The target is a PII-uridylyltransferase/Glutamine-synthetase adenylyltransferase domain-containing protein from an Actinomycetes bacterium.

Target sequence: MRERIERERVKPPEAAKFHFKLGIGSLADVQFAVELSLMRHGSARPEIRSRRTLEAIDRLAAAKLMTGSAARDLGEAFVFCTDVKNALEMDRRVHADAVPPAHDDQTALARRLGYEEYPRQSFIDDYLRVTRRARRAMERVFSEETAPA

Starting nanobody, numbered sequentially along the chain: QVQLVESGGGLVQAGDSLRLSCAASGRTSLIFGMAWFRQAPGKEREFVAAILWSSDKTYYADSVRGRFTISKDNAKNTVNLRMNSLKSEDTAIYYCAANRGTIRRRIKDPSGEAYWGQGTQVTVSS

In silico complex, binder last:
């Protein structure tokens, strides 16, 4: 099970970088980490249960079942990826799962998100920072929740 | 539930310096940025400065750029505003805000997704 889960989460590097639903440090990584923690602790600690990802992260941190740094990194990625998704869907009026590949589209997205100076580069830098930290946080959560007692 | 406590306000003379501090406590894991706003009598509350929690990126209103410096201490969940060369137009109640948004628009305009302190008065005379 653990090895299959790890294999299933490995994605092609280029596609994974900008896929905010399924890519590295994306919504899927955040949801996986949260669901794993809720599955491990939810029976003994029912106060952490929630269908809302940010609420679950907050409750896990308050219960000291997730470190503050992991909660912040996972929460930041959830909010950031959700904001990107919403900005794309509002503008394009379709469902979106990834940052568009064209640089002009990335610039327009970045401006909509409030980036002003060097908007495309500033947005891409934030995207990479946020998702890398979230992937590391998810890996720490996975390791801790699956470690032998 | 986040509590923000500002300190360091007071009465000073034009040209003086002052340092404001804001300490965040409670459930702080989902605070992604912190900012200072101010409101002078009869005016709308205006943005002063902000800092992102996970990076060192800072933002300043044009009216304070070069005179004010925002800084943070992640370990203490605190943000400071060092105000140099104070002017009478800097007189206002200064509010600390803690923002759950990670995009720049939400930091400068939290739109109700922020926690607010009670404010600290800064008065610049002469």
């Amino acid at each position: 099970m653990r090895e299959r889960i790890e294999r299933e989460r490995v994605k092609p590097p280029e596609a994974a970088k900008f896929h905010f639903k399924l890519g590295i440090g994306s919504l899927a990584d955040v949801q996986f980490a949260v669901e794993l923690s809720l599955m491990r602790h939810g029976s003994a600690r029912p106060e952490i249960r929630s269908r809302r990802t940010l609420e679950a992260i907050d409750r896990l941190a308050a219960a000291k079942l997730m470190t503050g740094s992991a909660a912040r990194d996972l929460g930041e990625a959830f909010v950031f990826c959700t904001d990107v998704k919403n900005a794309l869907e509002m503008d394009r009026r379709v469902h979106a799962d990834a940052v568009p590949p064209a640089h002009d589209d990335q610039t327009a997205l970045a401006r909509r998100l409030g980036y002003e100076e060097y908007p495309r580069q500033s947005f891409i830098d934030d995207y990479l920072r946020v998702t890398r930290r979230a992937r590391r946080a998810m890996e720490r959560v996975f390791s801790e929740e699956t470690a032998p007692a | 539930q986040v509590q923000l406590v500002e300190s360091g306000g007071g009465l000073v003379q034009a040209g003086d310096s002052l340092r404001l501090s804001c300490a965040a406590s409670g459930r702080t894991s989902l605070i992604f940025g912190m900012a200072w706003f101010r409101q002078a009598p009869g005016k709308e509350r205006e943005f002063v400065a902000a800092i992102l929690w996970s990076s060192d990126k800072t933002y300043y209103a044009d009216s304070v750029r070069g005179r004010f410096t925002i800084s943070k201490d992640n370990a203490k969940n605190t943000v400071n505003l060092r105000m140099n060369s104070l002017k009478s137009e800097d007189t206002a109640i200064y509010y600390c805000a803690a923002n759950r948004g990670t995009i720049r628009r939400r930091i400068k305009d939290p739109s109700g997704e922020a926690y607010w302190g009670q404010g600290t008065q800064v008065t610049v005379s002469s």

All structures and binding effects described here are computed, and none has been measured.

The first variant combines Leu30Phe in CDR1 with Ser54Phe in CDR2. Leu30 rests against the target's Leu54 and Asp58, while Ser54 hydrogen-bonds to its Glu76 and Arg129 and, through a backbone bond, to Arg133. Predicted binding is greatly reduced, and no reliable complex emerges. Phenylalanine has no hydroxyl to offer the charged residues around position 54, and either ring could be too bulky, but the two effects cannot be separated.

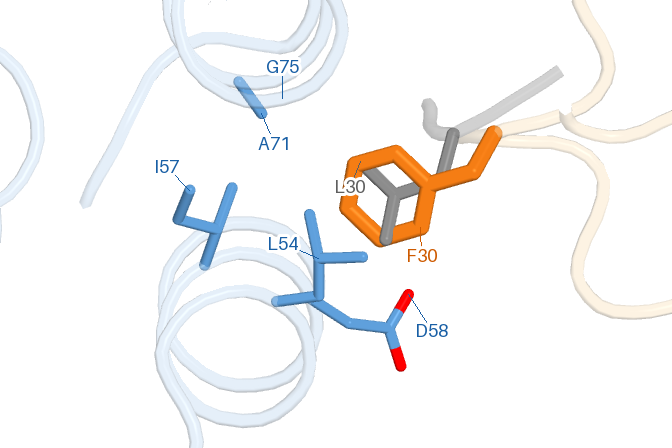
Leu30Phe beside target Leu54, Ile57 and Asp58, with the old side chain gray, the new one orange and target residues blue. The close-ups each come from a single predicted structure, whose polar contacts are dashed; a bond that most other predictions lack is treated as absent in the text.

Arg27Tyr, again on the starting design, replaces a CDR1 arginine that forms a salt bridge with the target's Asp58. The variant ranks far lower. Its placement on the target is uncertain, so new contacts cannot be read. Tyrosine is neutral, and the likely cost is the lost charge pairing.

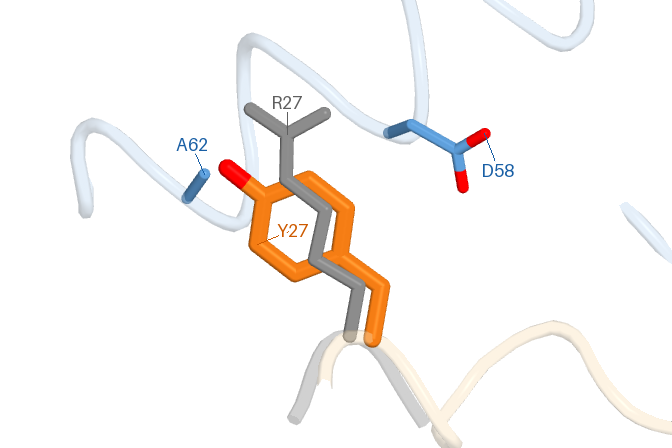
Arg27Tyr with target Asp58 and Ala62.

In CDR3, Ile103Val shortens a side chain that lies against the target's Asp83 and Leu113. Predicted binding is improved. Valine keeps both contacts and also meets Phe80. It is still branched and hydrophobic, and having one carbon fewer may let the loop settle closer to the target. This variant becomes the working design.

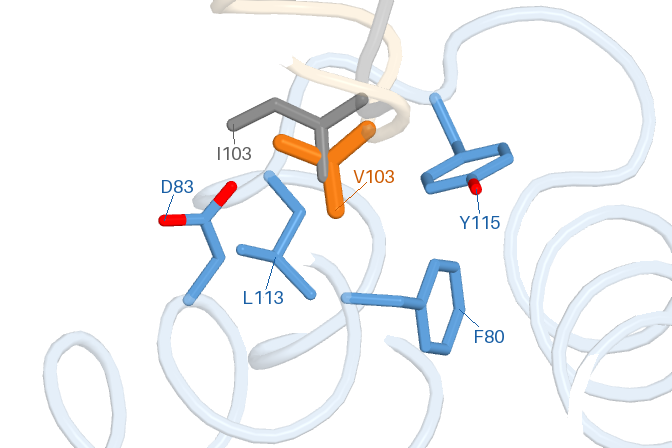
Ile103Val among target Phe80, Asp83, Leu113 and Tyr115.

Ser54Gln changes the serine that hydrogen-bonds to the target's Glu76, Arg129 and Arg133 and also leans on Arg133. The replacement is expected to reduce affinity sharply, and it yields no dependable binding geometry. Glutamine can make hydrogen bonds, so polarity alone appears insufficient. Together with the earlier phenylalanine, this suggests that the site has little room for a long side chain.

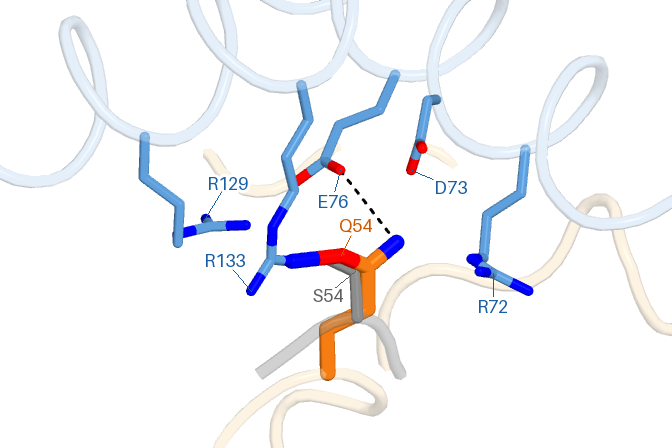
Ser54Gln with target Arg72, Glu76, Arg129 and Arg133.

Leu30His and Arg104Tyr come as a pair. Leu30 sits on the target's Leu54 and Asp58, and Arg104, in CDR3, lies along the target loop at Gly114 and Tyr115. The pair ranks much lower than the working design.

His30 keeps its neighbors and hydrogen-bonds to the backbone of Leu54. Tyr104 stays on Gly114 but trades Tyr115 for packing and a hydrogen bond with Glu116. Elsewhere, binder Ser29 bonds to Asp58, binder Lys57 bonds to the backbone of Ser122, and binder Thr102 reaches Phe80. These gains do not explain the result. Losing a hydrophobic side chain at 30 or a positive charge at 104 might.

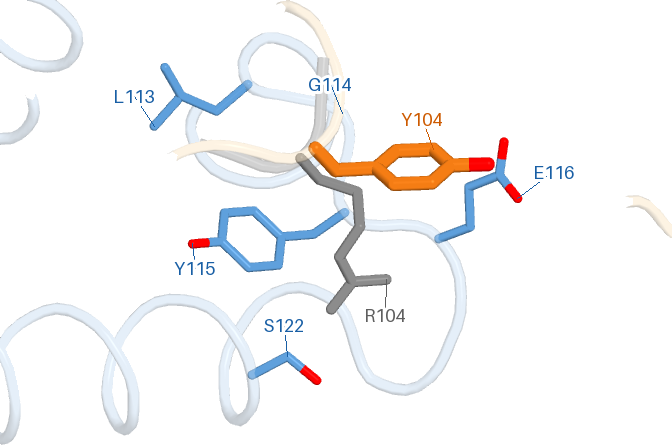
Arg104Tyr beside target Gly114, Tyr115 and Glu116.

Gly101Pro and Thr102Ser alter adjacent CDR3 residues. Gly101 only grazes the target's Val79, and Thr102 lies against its Glu76. Predicted binding drops steeply, with no trustworthy pose. Proline restricts a backbone that glycine leaves flexible, and serine lacks threonine's methyl group, so either a distorted loop or thinner packing could be responsible.

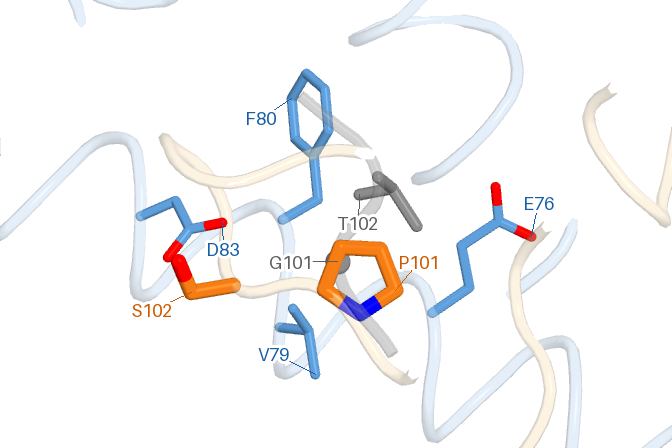
Gly101Pro and Thr102Ser laid onto the earlier design's pose, with target Glu76, Val79, Phe80 and Asp83.

Ile31Arg changes a CDR1 residue whose link to the target is a backbone hydrogen bond with Arg72. This variant ranks far lower and cannot be placed with confidence. Arginine could in principle make the same backbone bond, so the contacts give no direct explanation. Perhaps isoleucine helps shape CDR1, or extra positive charge is unfavorable near Arg72.

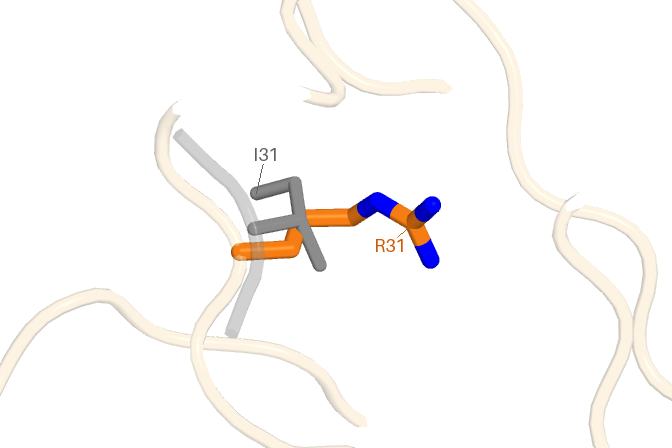
Ile31Arg, with no target residue close enough to be drawn.

Ser54Thr and Thr102Ile are made together. Ser54 holds its hydrogen bonds to the target's Glu76, Arg129 and Arg133, while Thr102 touches Glu76. The combination is expected to enhance affinity.

Thr54 preserves those hydrogen bonds and packs against Arg72, where serine leaned on Arg133. Ile102 keeps Glu76 and extends to Phe80, Asp126 and Val130. Nearby, binder Arg104 gains a salt bridge with Asp126, and binder Arg106 meets Val79. Threonine plausibly suits its site by adding little bulk while keeping the hydroxyl, and isoleucine appears to fill a partly hydrophobic space between target helices. Neither can be credited alone. Both join Val103 in the working design.

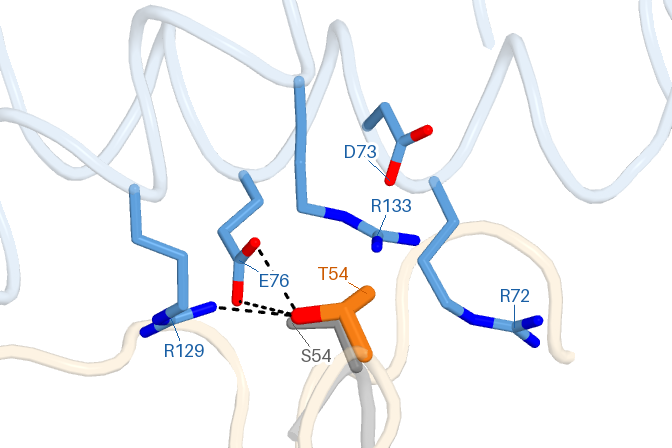
Ser54Thr with target Arg72, Glu76, Arg129 and Arg133.

Ser55Leu enlarges a CDR2 residue that rests on the target's Arg129. Predicted binding is reduced. Leu55 covers Asp126, Arg129 and Val130 and makes a backbone hydrogen bond with Arg129, while binder Phe32 picks up Val79. However, Thr54 loses its bond to Arg129, and Ile102 loses Asp126 and Val130. The leucine seems to compete for surface that other binder residues already use.

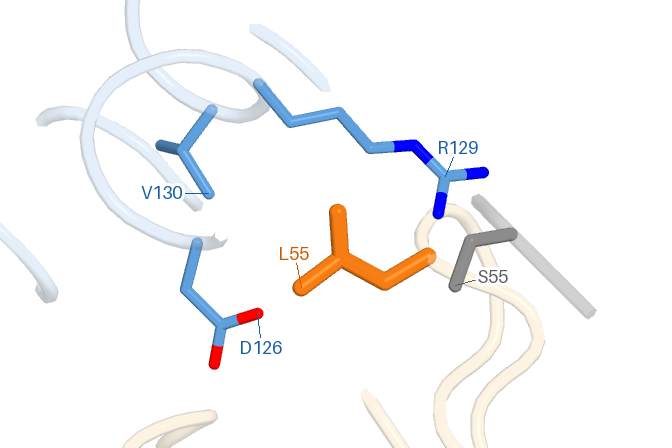
Ser55Leu against target Asp126, Arg129 and Val130.

Arg105Pro affects a CDR3 residue whose backbone hydrogen-bonds to the backbone of target Leu113. The variant ranks much lower. Pro105 has no persistent target contact, Ile102 lets go of Asp126 and Val130, and Val103 leaves Asp83. Proline has no amide hydrogen to donate and limits backbone angles, so it probably breaks the pairing and shifts the neighboring part of CDR3.

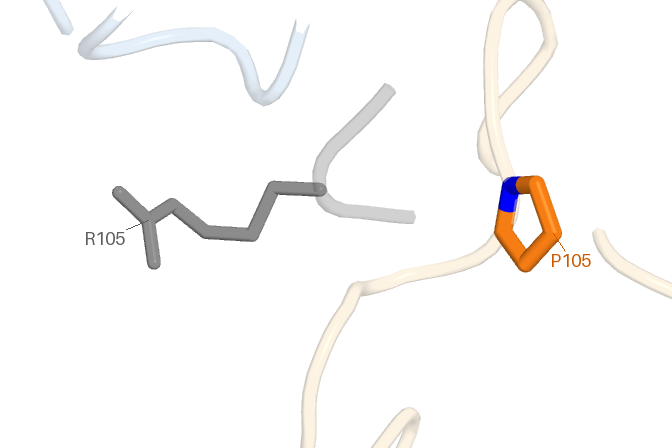
Arg105Pro with the old binder laid onto the new pose and no target residue close enough to be drawn.

The next variant pairs Ser29Phe with Arg105Pro. Ser29, in CDR1, only brushes the target's Ala61, Gly68, Ala71 and Arg72, and Arg105 makes the backbone bond to Leu113. Predicted binding is again greatly reduced, this time without a credible pose. The proline is costly by itself, so this result says little about the phenylalanine.

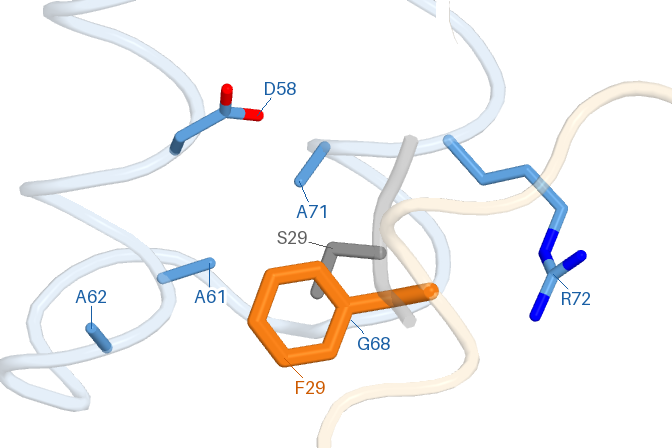
Ser29Phe, from the pairing with Arg105Pro, near target Ala61, Gly68, Ala71 and Arg72.

Ser29Phe is then combined with Asn99Ser. Ser29 has its light contacts around target Ala61 and Gly68, while Asn99, in CDR3, has no lasting contact with the target. This combination ranks far below the working design. Phe29 lies on Asp58 and Ala61, and Ser99 remains uninvolved. Meanwhile, binder Ser55 loses Arg129, Ile102 loses Val130 and Arg106 loses Val79. The ring may nudge the binder out of position, or Asn99 may support the shape of CDR3.

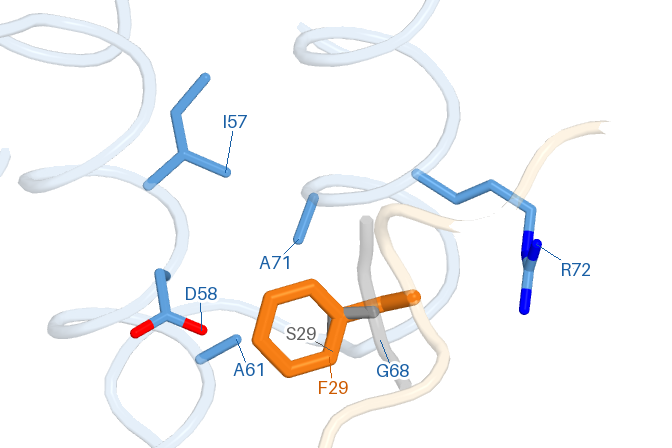
Ser29Phe, from the pairing with Asn99Ser, near target Asp58, Ala61 and Gly68.

Ser29Phe alone isolates the replacement of the serine that skims target Ala61, Gly68, Ala71 and Arg72. It is expected to reduce affinity substantially. Phe29 packs against Asp58, Ala61 and Gly68, and those contacts do not account for the decline. One reading of all the Phe29 variants is that this helical surface lies too close to accommodate a ring comfortably. Asn99Ser need not have contributed to the previous loss.

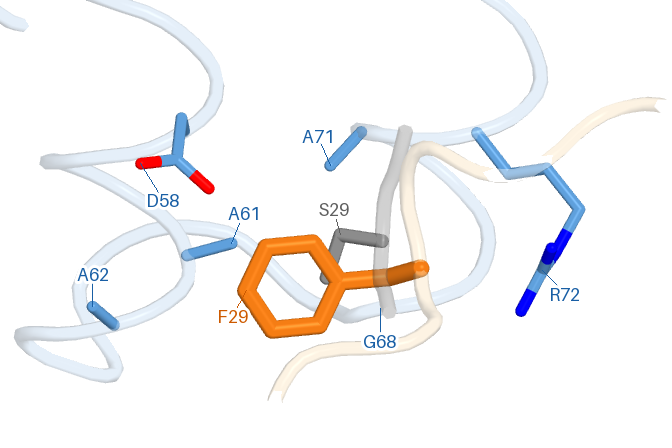
Ser29Phe alone, with target Asp58, Ala61, Gly68 and Arg72.

Leu52Ser in CDR2 accompanies Gly101Leu in CDR3. Leu52 makes marginal contact with the target's Arg129, as Gly101 does with Val79. Predicted binding is much reduced. Ser52 has no regular target contact, and although Leu101 packs against Val79, its neighbor Ile102 loses Phe80, Asp126 and Val130. As with proline, replacing the glycine may disturb the loop shape that seats residue 102, though Leu52Ser could also be responsible.

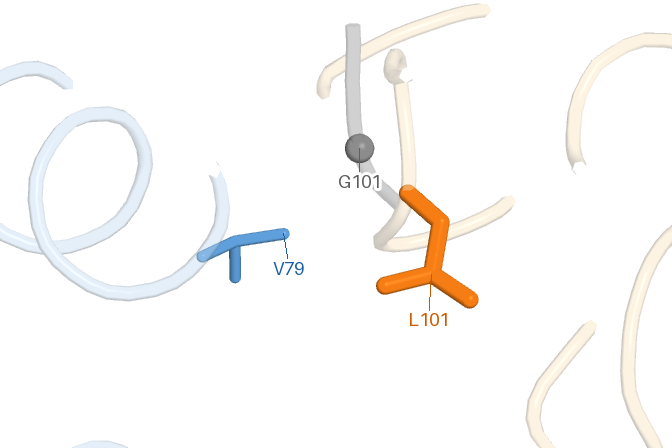
Gly101Leu beside target Val79.

Ala114Leu changes a CDR3 residue with no consistent contact with the target. The variant ranks far lower. Leu114 does not engage the target either, and Ile102 loses Val130. That small change hardly explains so large a drop, though the bigger side chain may alter how CDR3 folds against the nanobody.

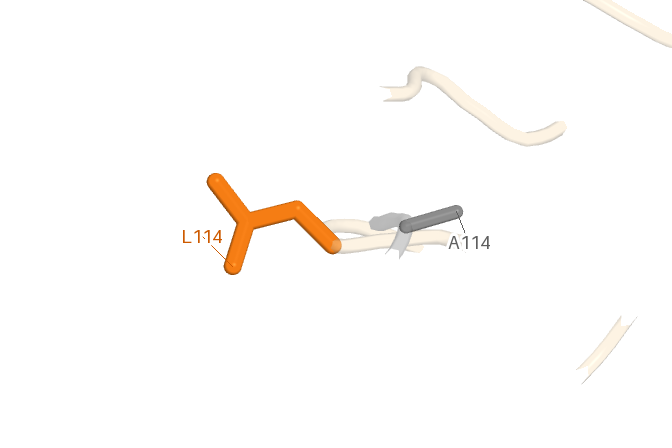
Ala114Leu, with no target residue near enough to be drawn.

Arg104Leu replaces an arginine that, in the working design, pairs its backbone with target Leu113, lies along Gly114 and Tyr115, and forms a salt bridge with Asp126. Predicted binding is reduced. Leu104 retains only Gly114. Binder Phe32 gains Val79, but Ile102 loses Asp126 and Val130, and Val103 loses Asp83. Arginine's reach and charge probably help hold CDR3 in place, which would also fit the earlier Tyr104 result.

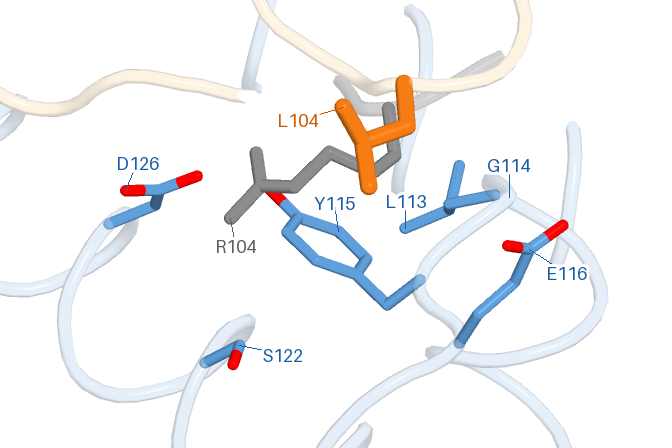
Arg104Leu with target Leu113, Gly114, Tyr115 and Asp126.

The best design overall carries Ser54Thr, Thr102Ile and Ile103Val. It ranks far higher than the starting nanobody, and its interface is predicted with confidence.

Final sequence: QVQLVESGGGLVQAGDSLRLSCAASGRTSLIFGMAWFRQAPGKEREFVAAILWTSDKTYYADSVRGRFTISKDNAKNTVNLRMNSLKSEDTAIYYCAANRGIVRRRIKDPSGEAYWGQGTQVTVSS

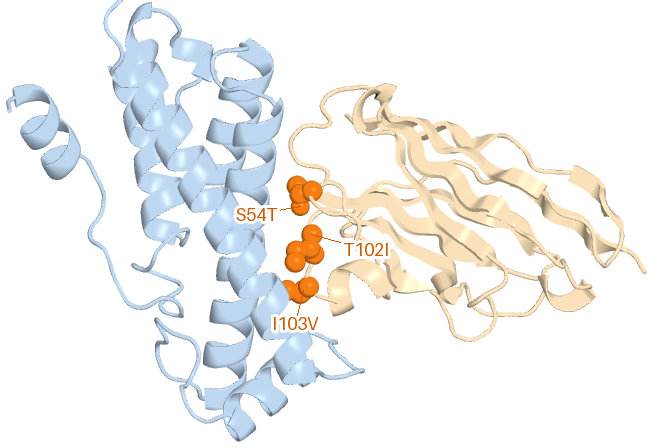
The whole final complex, with the target pale blue, the binder pale orange and the side chains that differ from the start as orange spheres.

For this target, the predictions favor branched hydrophobic side chains in CDR3: Ile102 against Glu76, Phe80, Asp126 and Val130, and the compact Val103 against Phe80, Asp83 and Leu113. The binder backbone at 104 and 105 should stay free to pair with target Leu113. In CDR2, they favor a small hydroxyl-bearing residue at 54 among the target's Glu76, Arg129 and Arg133, with a small neighbor at 55.

Positive side chains meet the target's aspartates: Arg27 pairs with Asp58, Arg104 with Asp126 and Arg106 with Asp83. Binder Lys57 also pairs with Asp126, although it sits near the like charge of Arg129. Around target Arg72, the binder's Thr28 and Ile31 supply backbone hydrogen bonds and Phe32 and Trp53 supply aromatic packing, while Leu30 covers target Leu54. Of these, only positions 27, 30, 31 and 104 are probed by replacement.

The predictions disfavor bulky residues at binder positions 29, 54, 55 and 114, arginine at 31, proline at 105, and neutral replacements for Arg27 or Arg104. Keeping Leu30 and Gly101 is prudent, though that evidence comes only from paired replacements. New contacts alone are a poor guide, since several lower-ranking variants gain them while loosening the fit of Ile102.